# Designing a nanobody against an EAL domain-containing protein

The target, an EAL domain-containing protein: MPTLPVCRACRDGQDFPTAITMAFQPIVDVATRRIYAGEALVRGVDGASAASILGAVDERNRYAFDQACRIKAIECAAAIALPALLSINFMPNAVYNPEHCLRATLEATEHYQWPLHSIIFEVSEQEHMADPAHLLGILRAYQARGLKTAIDDFGAGYAGLGLLADFQPDLLKLDIALVRGIHTDRSRQAIVRHVTGMCEELGIAVIAEGIEEADEYRTLRDLGIHLQQGYLFARPQLRALPPVHWPD

The starting nanobody: QVQLQESGGGLVQPGGSLRLSCAASGFTSSIHEIGWFRQAPGKEREFVAASRWGIDNPNYADSVKGRFTISTDNAKNTVYLQMNSLNSGDTAVYYCAALTNLARLSVLSSGYDYWGQGTQVTVSS

A model of the two together, with the target as the first chain:
Amino acid sequence: MPTLPVCRACRDGQDFPTAITMAFQPIVDVATRRIYAGEALVRGVDGASAASILGAVDERNRYAFDQACRIKAIECAAAIALPALLSINFMPNAVYNPEHCLRATLEATEHYQWPLHSIIFEVSEQEHMADPAHLLGILRAYQARGLKTAIDDFGAGYAGLGLLADFQPDLLKLDIALVRGIHTDRSRQAIVRHVTGMCEELGIAVIAEGIEEADEYRTLRDLGIHLQQGYLFARPQLRALPPVHWPD
Amino acid sequence: QVQLQESGGGLVQPGGSLRLSCAASGFTSSIHEIGWFRQAPGKEREFVAASRWGIDNPNYADSVKGRFTISTDNAKNTVYLQMNSLNSGDTAVYYCAALTNLARLSVLSSGYDYWGQGTQVTVSS
Repeated sequence: MPTLPVCRACRDGQDFPTAITMAFQPIVDVATRRIYAGEALVRGVDGASAASILGAVDERNRYAFDQACRIKAIECAAAIALPALLSINFMPNAVYNPEHCLRATLEATEHYQWPLHSIIFEVSEQEHMADPAHLLGILRAYQARGLKTAIDDFGAGYAGLGLLADFQPDLLKLDIALVRGIHTDRSRQAIVRHVTGMCEELGIAVIAEGIEEADEYRTLRDLGIHLQQGYLFARPQLRALPPVHWPD
Repeated sequence: QVQLQESGGGLVQPGGSLRLSCAASGFTSSIHEIGWFRQAPGKEREFVAASRWGIDNPNYADSVKGRFTISTDNAKNTVYLQMNSLNSGDTAVYYCAALTNLARLSVLSSGYDYWGQGTQVTVSS
């Protein structure tokens, strides 16, 4: 079955029918007790969940949705004067031509006076498995423009090391499966220790996500992971950066 | 490559103020943090202050909190260190440094890839 180029749908696609806004969840630096980044998470303007909003996305409005999310994330980050990097999730299958699809993003950064080099675009490792050449092409183009790139959910699939051999993102987010219960799991501790060492050699910053227990936080900190995210520190907050709970 | 050039050092009386500047050039889009370190004679280089490049997110050594302010001018690719209420313990060569590796800690000199030549600050009566 032929697939339409993602960006050709851009010109003939439909507007996204639902008004959106962003919630922010902090990614924290536990070594300096500073907020490292705010991850923008799509919501309805009345608080509708990400799942509800994503349920309205289809192949005809996917480009408009992805572009709306990028623009809204920048608008909201500027409005709250986010004192951190801005992390934006994007959909590779909404990107026809990486440079053309960035035009509205670049215009938004200028309009809202948000620094381009303070944006992280993140995408799941599983998107690499779906179309490796397309994803890597996008990530390389974004990195060449000075945007930061992140691979999310690392360790949830089977192709992770091959991905890192082919492309070094600026950041790598460890999947919850590697993080949950790590304080009592010597195998996961060994794996995470060596992944962290590998990333350090490659110039990749490691983020541990999904942290809900203080012992998980302490174990990851002791393994050298200073960038952490999870309900232990803060839950996402609509149109705001929530206060952070510092467990120590 | 990133090049850093400090200016604004000099002699100042106790209680006085100075503003140091650091102009960045070259591949400045690679900078994630920019910071100030200082080294007094016979002492180890120590962290003074750092901030995110392009975003106001400062971090200060305890010895300078409330007296020093780091700020940036993104249009000029310049970072400043406003030093108030100076005392003799602040006498040192001050270095501007750029951190380009996101995995490194901004409070450790070993995390910084690019360094300026330094500017002397002397506090004397």

Residues are numbered sequentially along each chain, not by an antibody scheme. All structures and binding effects here come from computation rather than measurement.

## The site

The nanobody sits across target strands and loops. Its CDR2 lies along the target's Arg34, Ile35 and Tyr36 and reaches Pro83 to Leu85, while CDR3 extends toward the target's Lys148, Asp170, Glu200 and His226.

Each variant is built on, and compared with, the best design so far, called the incumbent. Replacements always refer to binder residues.

## Asn57 to Asp, Leu102 to Gln and Arg104 to Ser

Asn57, in CDR2, hydrogen-bonds to the target's Arg34, Ile35 and Pro83. In CDR3, Leu102 packs against the target's Lys148, Asp170 and Leu171, and Arg104 forms a salt bridge with its Glu200.

According to the structural model, these replacements greatly decrease binding, and no reliable pose emerges. Losing a hydrogen-bond donor, a nonpolar surface or a positive charge could each be costly, but their effects cannot be separated. The starting design stays.

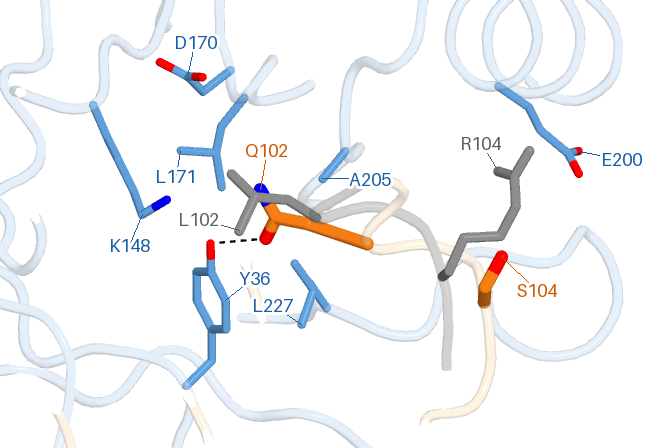
Leu102 to Gln and Arg104 to Ser near target Lys148, Asp170 and Glu200, with old side chains gray, new ones orange and target residues blue. Only one of the repeated predictions is pictured each time, with dashes for its possible hydrogen bonds; some don't hold up in repeat predictions, and the text doesn't count them.

## Ala103 to Ser

Ala103, in CDR3, grazes the target's Ile204 and Ala205.

For the Ser variant, the predicted affinity declines, and the pose becomes uncertain. A hydroxyl may be poorly accommodated beside these nonpolar residues. Ala103 stays.

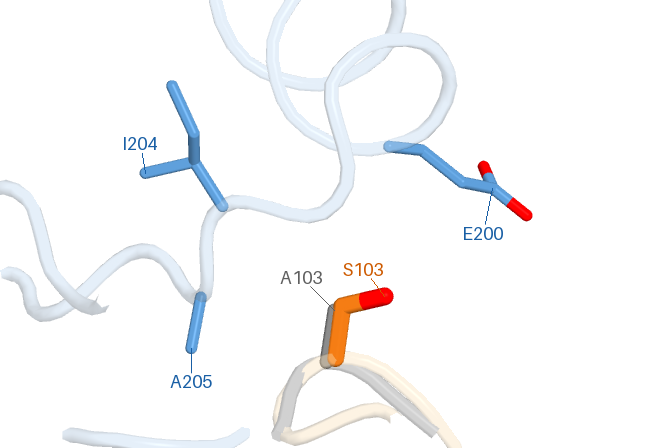
Ala103 to Ser, with target Glu200, Ile204 and Ala205.

## Leu105 to Ile

Leu105, in CDR3, rests against the target's Ala31 and His226.

Given Ile here, the model would expect greatly improved binding. Ile keeps the same partners, while the backbones of binder residues 102 and 103 gain hydrogen bonds to the target's Tyr36 and His226, respectively. The Arg104 salt bridge is lost. Branching closer to the backbone restricts its shape, so Ile may seat the loop better. This variant becomes the incumbent.

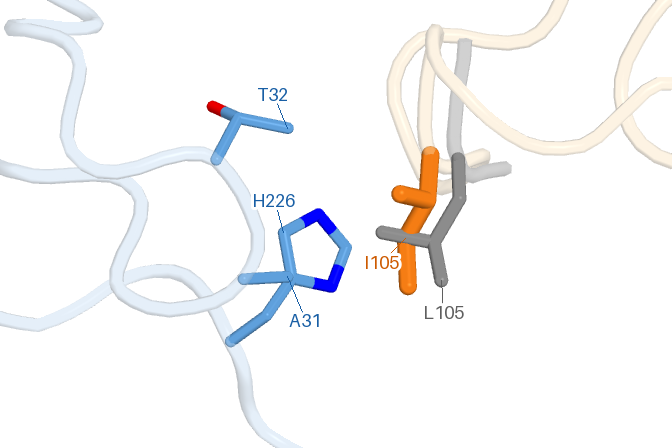
Leu105 to Ile, with target Ala31, Thr32 and His226.

## Glu33 to Asp

Glu33, in CDR1, forms a salt bridge with the target's Arg34.

The Asp variant probably binds about as strongly as the incumbent. The shorter acid makes no lasting target contact, and binder Leu102 loses its backbone hydrogen bond, but binder Asn57 gains a hydrogen bond to Arg34. The salt bridge seems dispensable, or at least replaceable. Glu33 is retained.

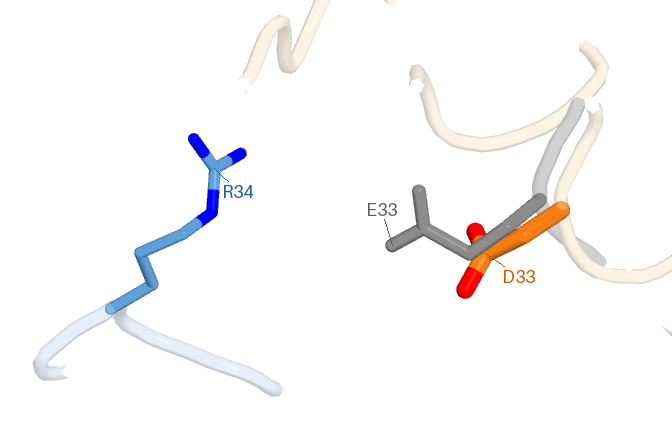
Glu33 to Asp, with target Arg34.

## Arg52 to Tyr, Ile55 to Val and Ser110 to Asn

In CDR2, Arg52 hydrogen-bonds to the target backbone at Ile35 and Tyr36, but lies near the like-charged Arg34. Ile55 packs against the target's Pro83, Ala84, Trp114 and Ser118. Ser110, in CDR3, has no persistent contact.

The binder with these replacements is predicted to outbind the incumbent. Tyr52 hydrogen-bonds to the target's Asp29 and packs against Arg34, Tyr36 and Leu85. Val55 sits on the target's Ala84 and Leu85, and Asn110 stays clear of the interface. Trading charge repulsion for aromatic packing is a plausible explanation, though no replacement is isolated here. All three are carried forward.

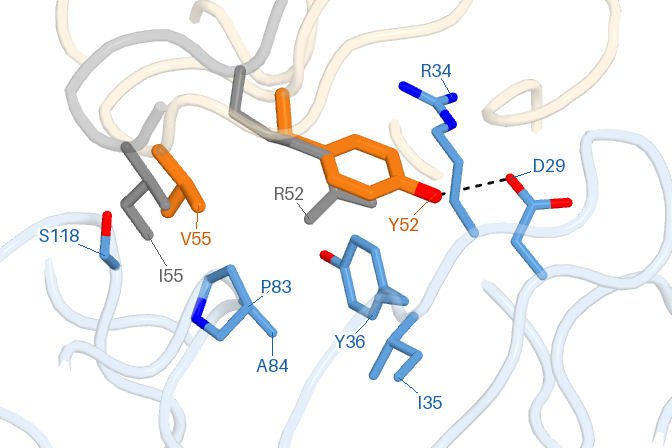
Arg52 to Tyr and Ile55 to Val, with target Asp29, Arg34, Tyr36 and Ala84.

## Asn101 to Ile

Asn101, in CDR3, only brushes the target's Glu200 and Gly203.

According to the structural model, Ile sharply decreases binding, leaving no dependable pose. Such light contacts do not explain the loss; Asn may instead support the loop's shape. It is kept.

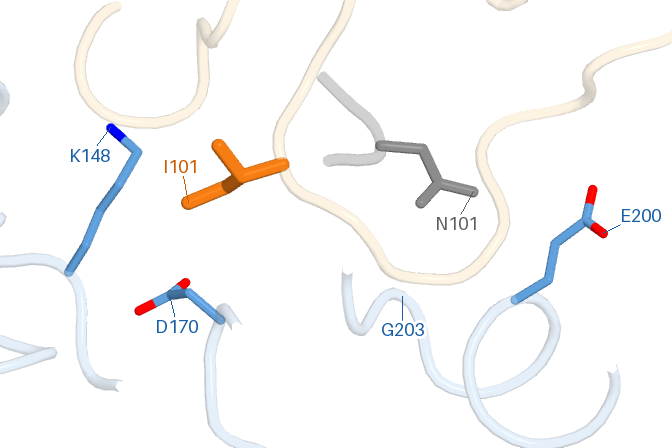
Asn101 to Ile, laid onto the incumbent's pose, with target Lys148, Asp170, Glu200 and Gly203.

## Leu99 to Asn, Ile105 to Leu and Val107 to Ile

All three lie in CDR3. Leu99 has no steady target contact, Ile105 now packs against the target's Leu227, and Val107 grazes its His226.

For this variant, the computed affinity declines. Asn99 remains out of contact, Leu105 merely skims the target's Ala31, and Ile107 skims Thr32. Binder Leu102 shifts from the target's Lys148, Asp170 and Leu171 to Tyr36. This fits the earlier preference for Ile105, although the other replacements may contribute. The incumbent stands.

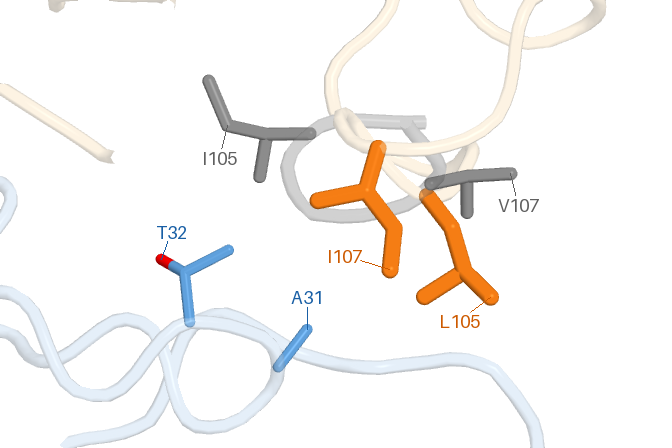
Ile105 to Leu and Val107 to Ile, with the old binder laid onto the new pose, beside target Ala31 and Thr32.

## Asn101 to His, Leu102 to Pro and Ala103 to Lys

In this CDR3 stretch, Asn101 lightly touches the target's Glu200 and Gly203. Leu102 packs against its Lys148, Asp170, Leu171 and Ala205, and Ala103 against Glu200, Gly203 and Ile204.

Given these replacements, the model would expect greatly diminished binding. His101 grazes Gly203, Pro102 retains only Ala205, and Lys103 finds no stable partner. Binder Ile105 and Ser106 also lose contacts, suggesting a displaced loop, but the cause cannot be pinned on one position. The variant is set aside.

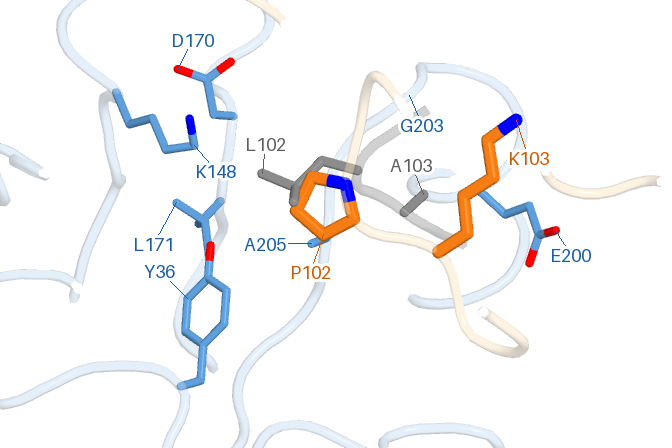
Leu102 to Pro and Ala103 to Lys, with target Lys148, Asp170, Glu200, Gly203 and Ala205.

## Tyr52 to Lys

Tyr52 hydrogen-bonds to the target's Asp29 and packs against Arg34, Tyr36 and Leu85.

The Lys variant probably binds much less strongly, and the model cannot place it with confidence. Lys removes the ring and returns a positive charge beside Arg34, perhaps without the backbone hydrogen bonds that Arg made. Tyr52 stays.

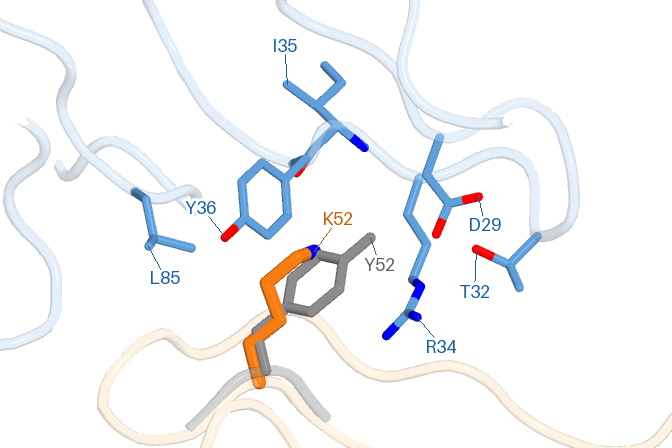
Tyr52 to Lys, laid onto the incumbent's pose, with target Asp29, Arg34, Tyr36 and Leu85.

## Tyr52 to Trp

The same Tyr, with its hydrogen bond to target Asp29 and its ring packing, now gives way to a larger aromatic residue.

The binder with Trp is predicted to fall far short of the incumbent. Trp packs against the same residues and hydrogen-bonds to the target's Ile35 backbone, but no longer to Asp29. Binder Asn57 and Asn59 lose their packing on the target's Arg34 and Thr32, respectively. Aromatic character alone seems insufficient: Tyr's size and hydroxyl probably matter, and it is retained.

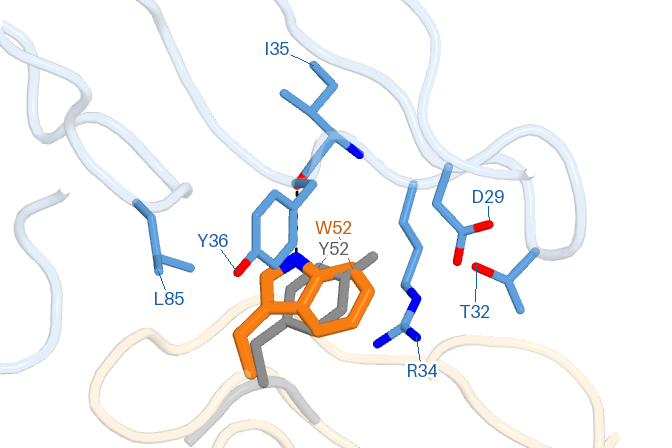
Tyr52 to Trp, with target Asp29, Thr32, Arg34, Ile35, Tyr36 and Leu85.

## Leu102 to Pro

Leu102 packs against the target's Lys148, Asp170, Leu171 and Ala205.

According to the structural model, Pro on its own increases binding. It rests on the target's Asp170 and Gly203. Elsewhere, binder Ser29 gains packing on target Gly146, His32 on Asp170, and Ile105 moves from Leu227 to Tyr36. Proline may hold the loop in a favorable shape. The earlier loss with Pro102 therefore likely arose from His101, Lys103 or the combination. This variant becomes the incumbent.

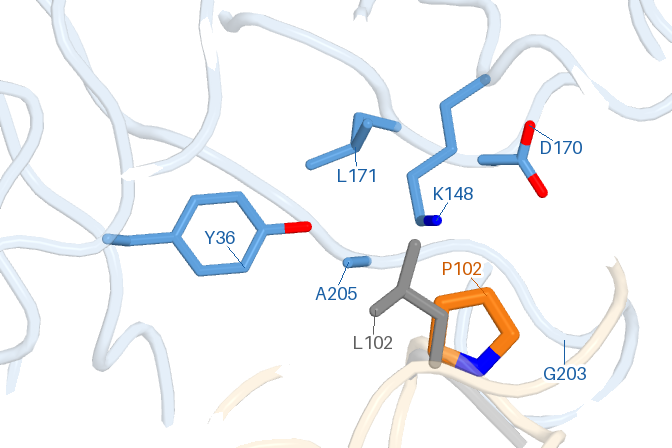
Leu102 to Pro, with target Tyr36, Lys148, Asp170 and Gly203.

## Ser106 to Leu

Ser106, in CDR3, hydrogen-bonds to the target's Asp29.

For the Leu variant, the modelled affinity declines. Leu has no hydroxyl to offer the carboxylate and makes no steady contact in exchange, which probably explains the loss. Ser106 stays.

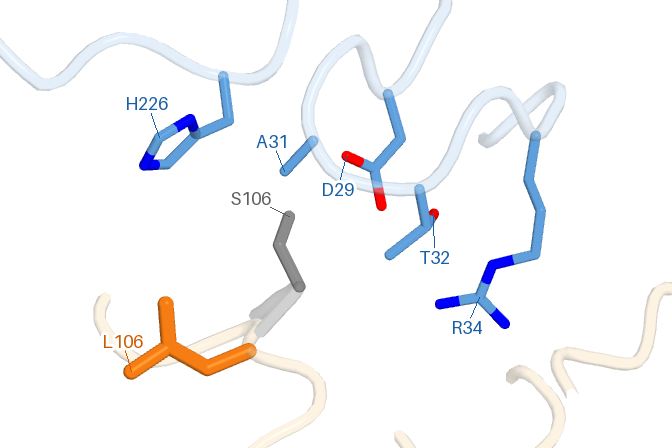
Ser106 to Leu, with target Asp29, Ala31, Thr32, Arg34 and His226.

## Ile31 to Trp, Val55 to Glu and Asn57 to Thr

Ile31, in CDR1, grazes the target's Lys148. Val55 packs against the target's Ala84 and Leu85, while Asn57 hydrogen-bonds to its Arg34, Ile35 and Pro83.

Given these replacements, the model would expect severely diminished binding, and it finds no trustworthy pose. Trp adds bulk, Glu brings charge to a nonpolar patch, and Thr lacks Asn's amide. Any could be responsible, and none is kept.

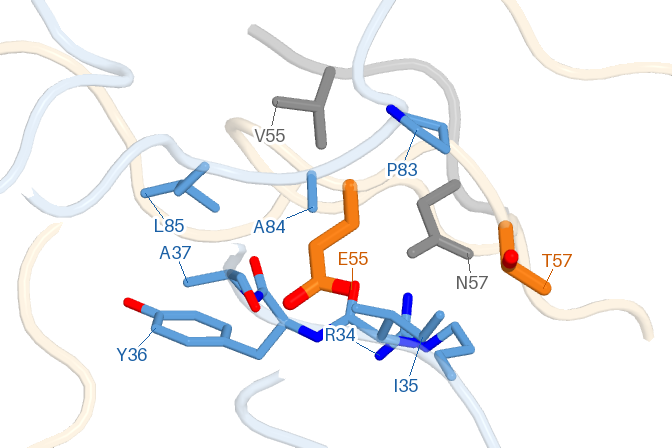
Val55 to Glu and Asn57 to Thr, laid onto the incumbent's pose, with target Arg34, Ile35, Pro83, Ala84 and Leu85.

## Ser29 to Asp, Tyr52 to Glu and Asn101 to Thr

Ser29, in CDR1, rests on the target's Gly146. Tyr52 now hydrogen-bonds to both Asp29 and Arg34 of the target, and Asn101 brushes its Gly203 and Ile204.

This variant probably binds far less strongly, and its pose is unresolved. Glu52 would lose the ring and might repel target Asp29, but replacing Asn101 alone has also been costly, so the cause is ambiguous. The incumbent remains.

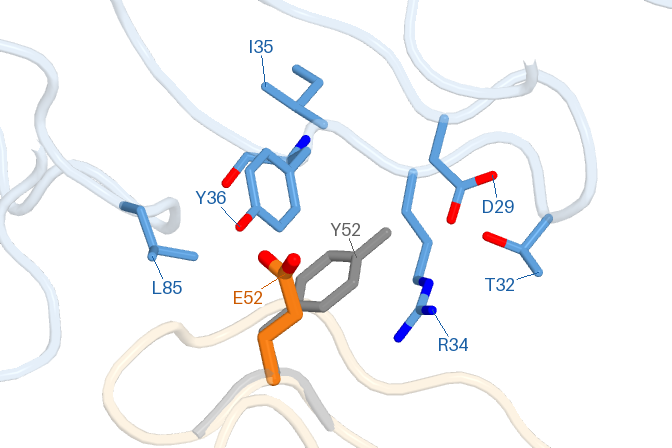
Tyr52 to Glu, laid onto the incumbent's pose, with target Asp29, Arg34, Tyr36 and Leu85.

## What this target wants from a binder

The best design overall is: QVQLQESGGGLVQPGGSLRLSCAASGFTSSIHEIGWFRQAPGKEREFVAASYWGVDNPNYADSVKGRFTISTDNAKNTVYLQMNSLNSGDTAVYYCAALTNPARISVLSNGYDYWGQGTQVTVSS

It carries Arg52 to Tyr, Ile55 to Val, Leu102 to Pro, Leu105 to Ile and Ser110 to Asn. Its interface is modelled with confidence, and its predicted binding is far better than the starting design's.

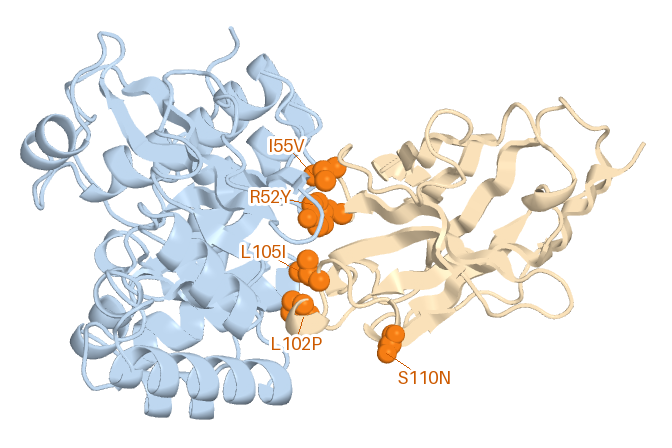
The final complex, with the target pale blue, the binder pale orange and the changed side chains as orange spheres.

In CDR2, the predictions favor Tyr52, whose ring and hydroxyl suit the target surface around Asp29, Arg34 and Tyr36. Beside it, the best design has a small nonpolar residue at 55, against target Ala84 and Leu85, and Asn57 bonding to the target backbone. Neither position was tested alone.

In CDR3, they favor Asn101, Pro102, a small nonpolar Ala103, Ile105 and a Ser106 hydroxyl for target Asp29, a pattern suggesting that loop shape matters alongside direct contact. Binder Arg104 and Glu33 pair with target Glu200 and Arg34, respectively, though neither salt bridge appears essential.

The predictions disfavor Lys or Trp at 52, Ile at 101, Ser at 103 and Leu at 105 or 106. Replacements seen only in losing combinations deserve caution, but their individual effects remain unknown.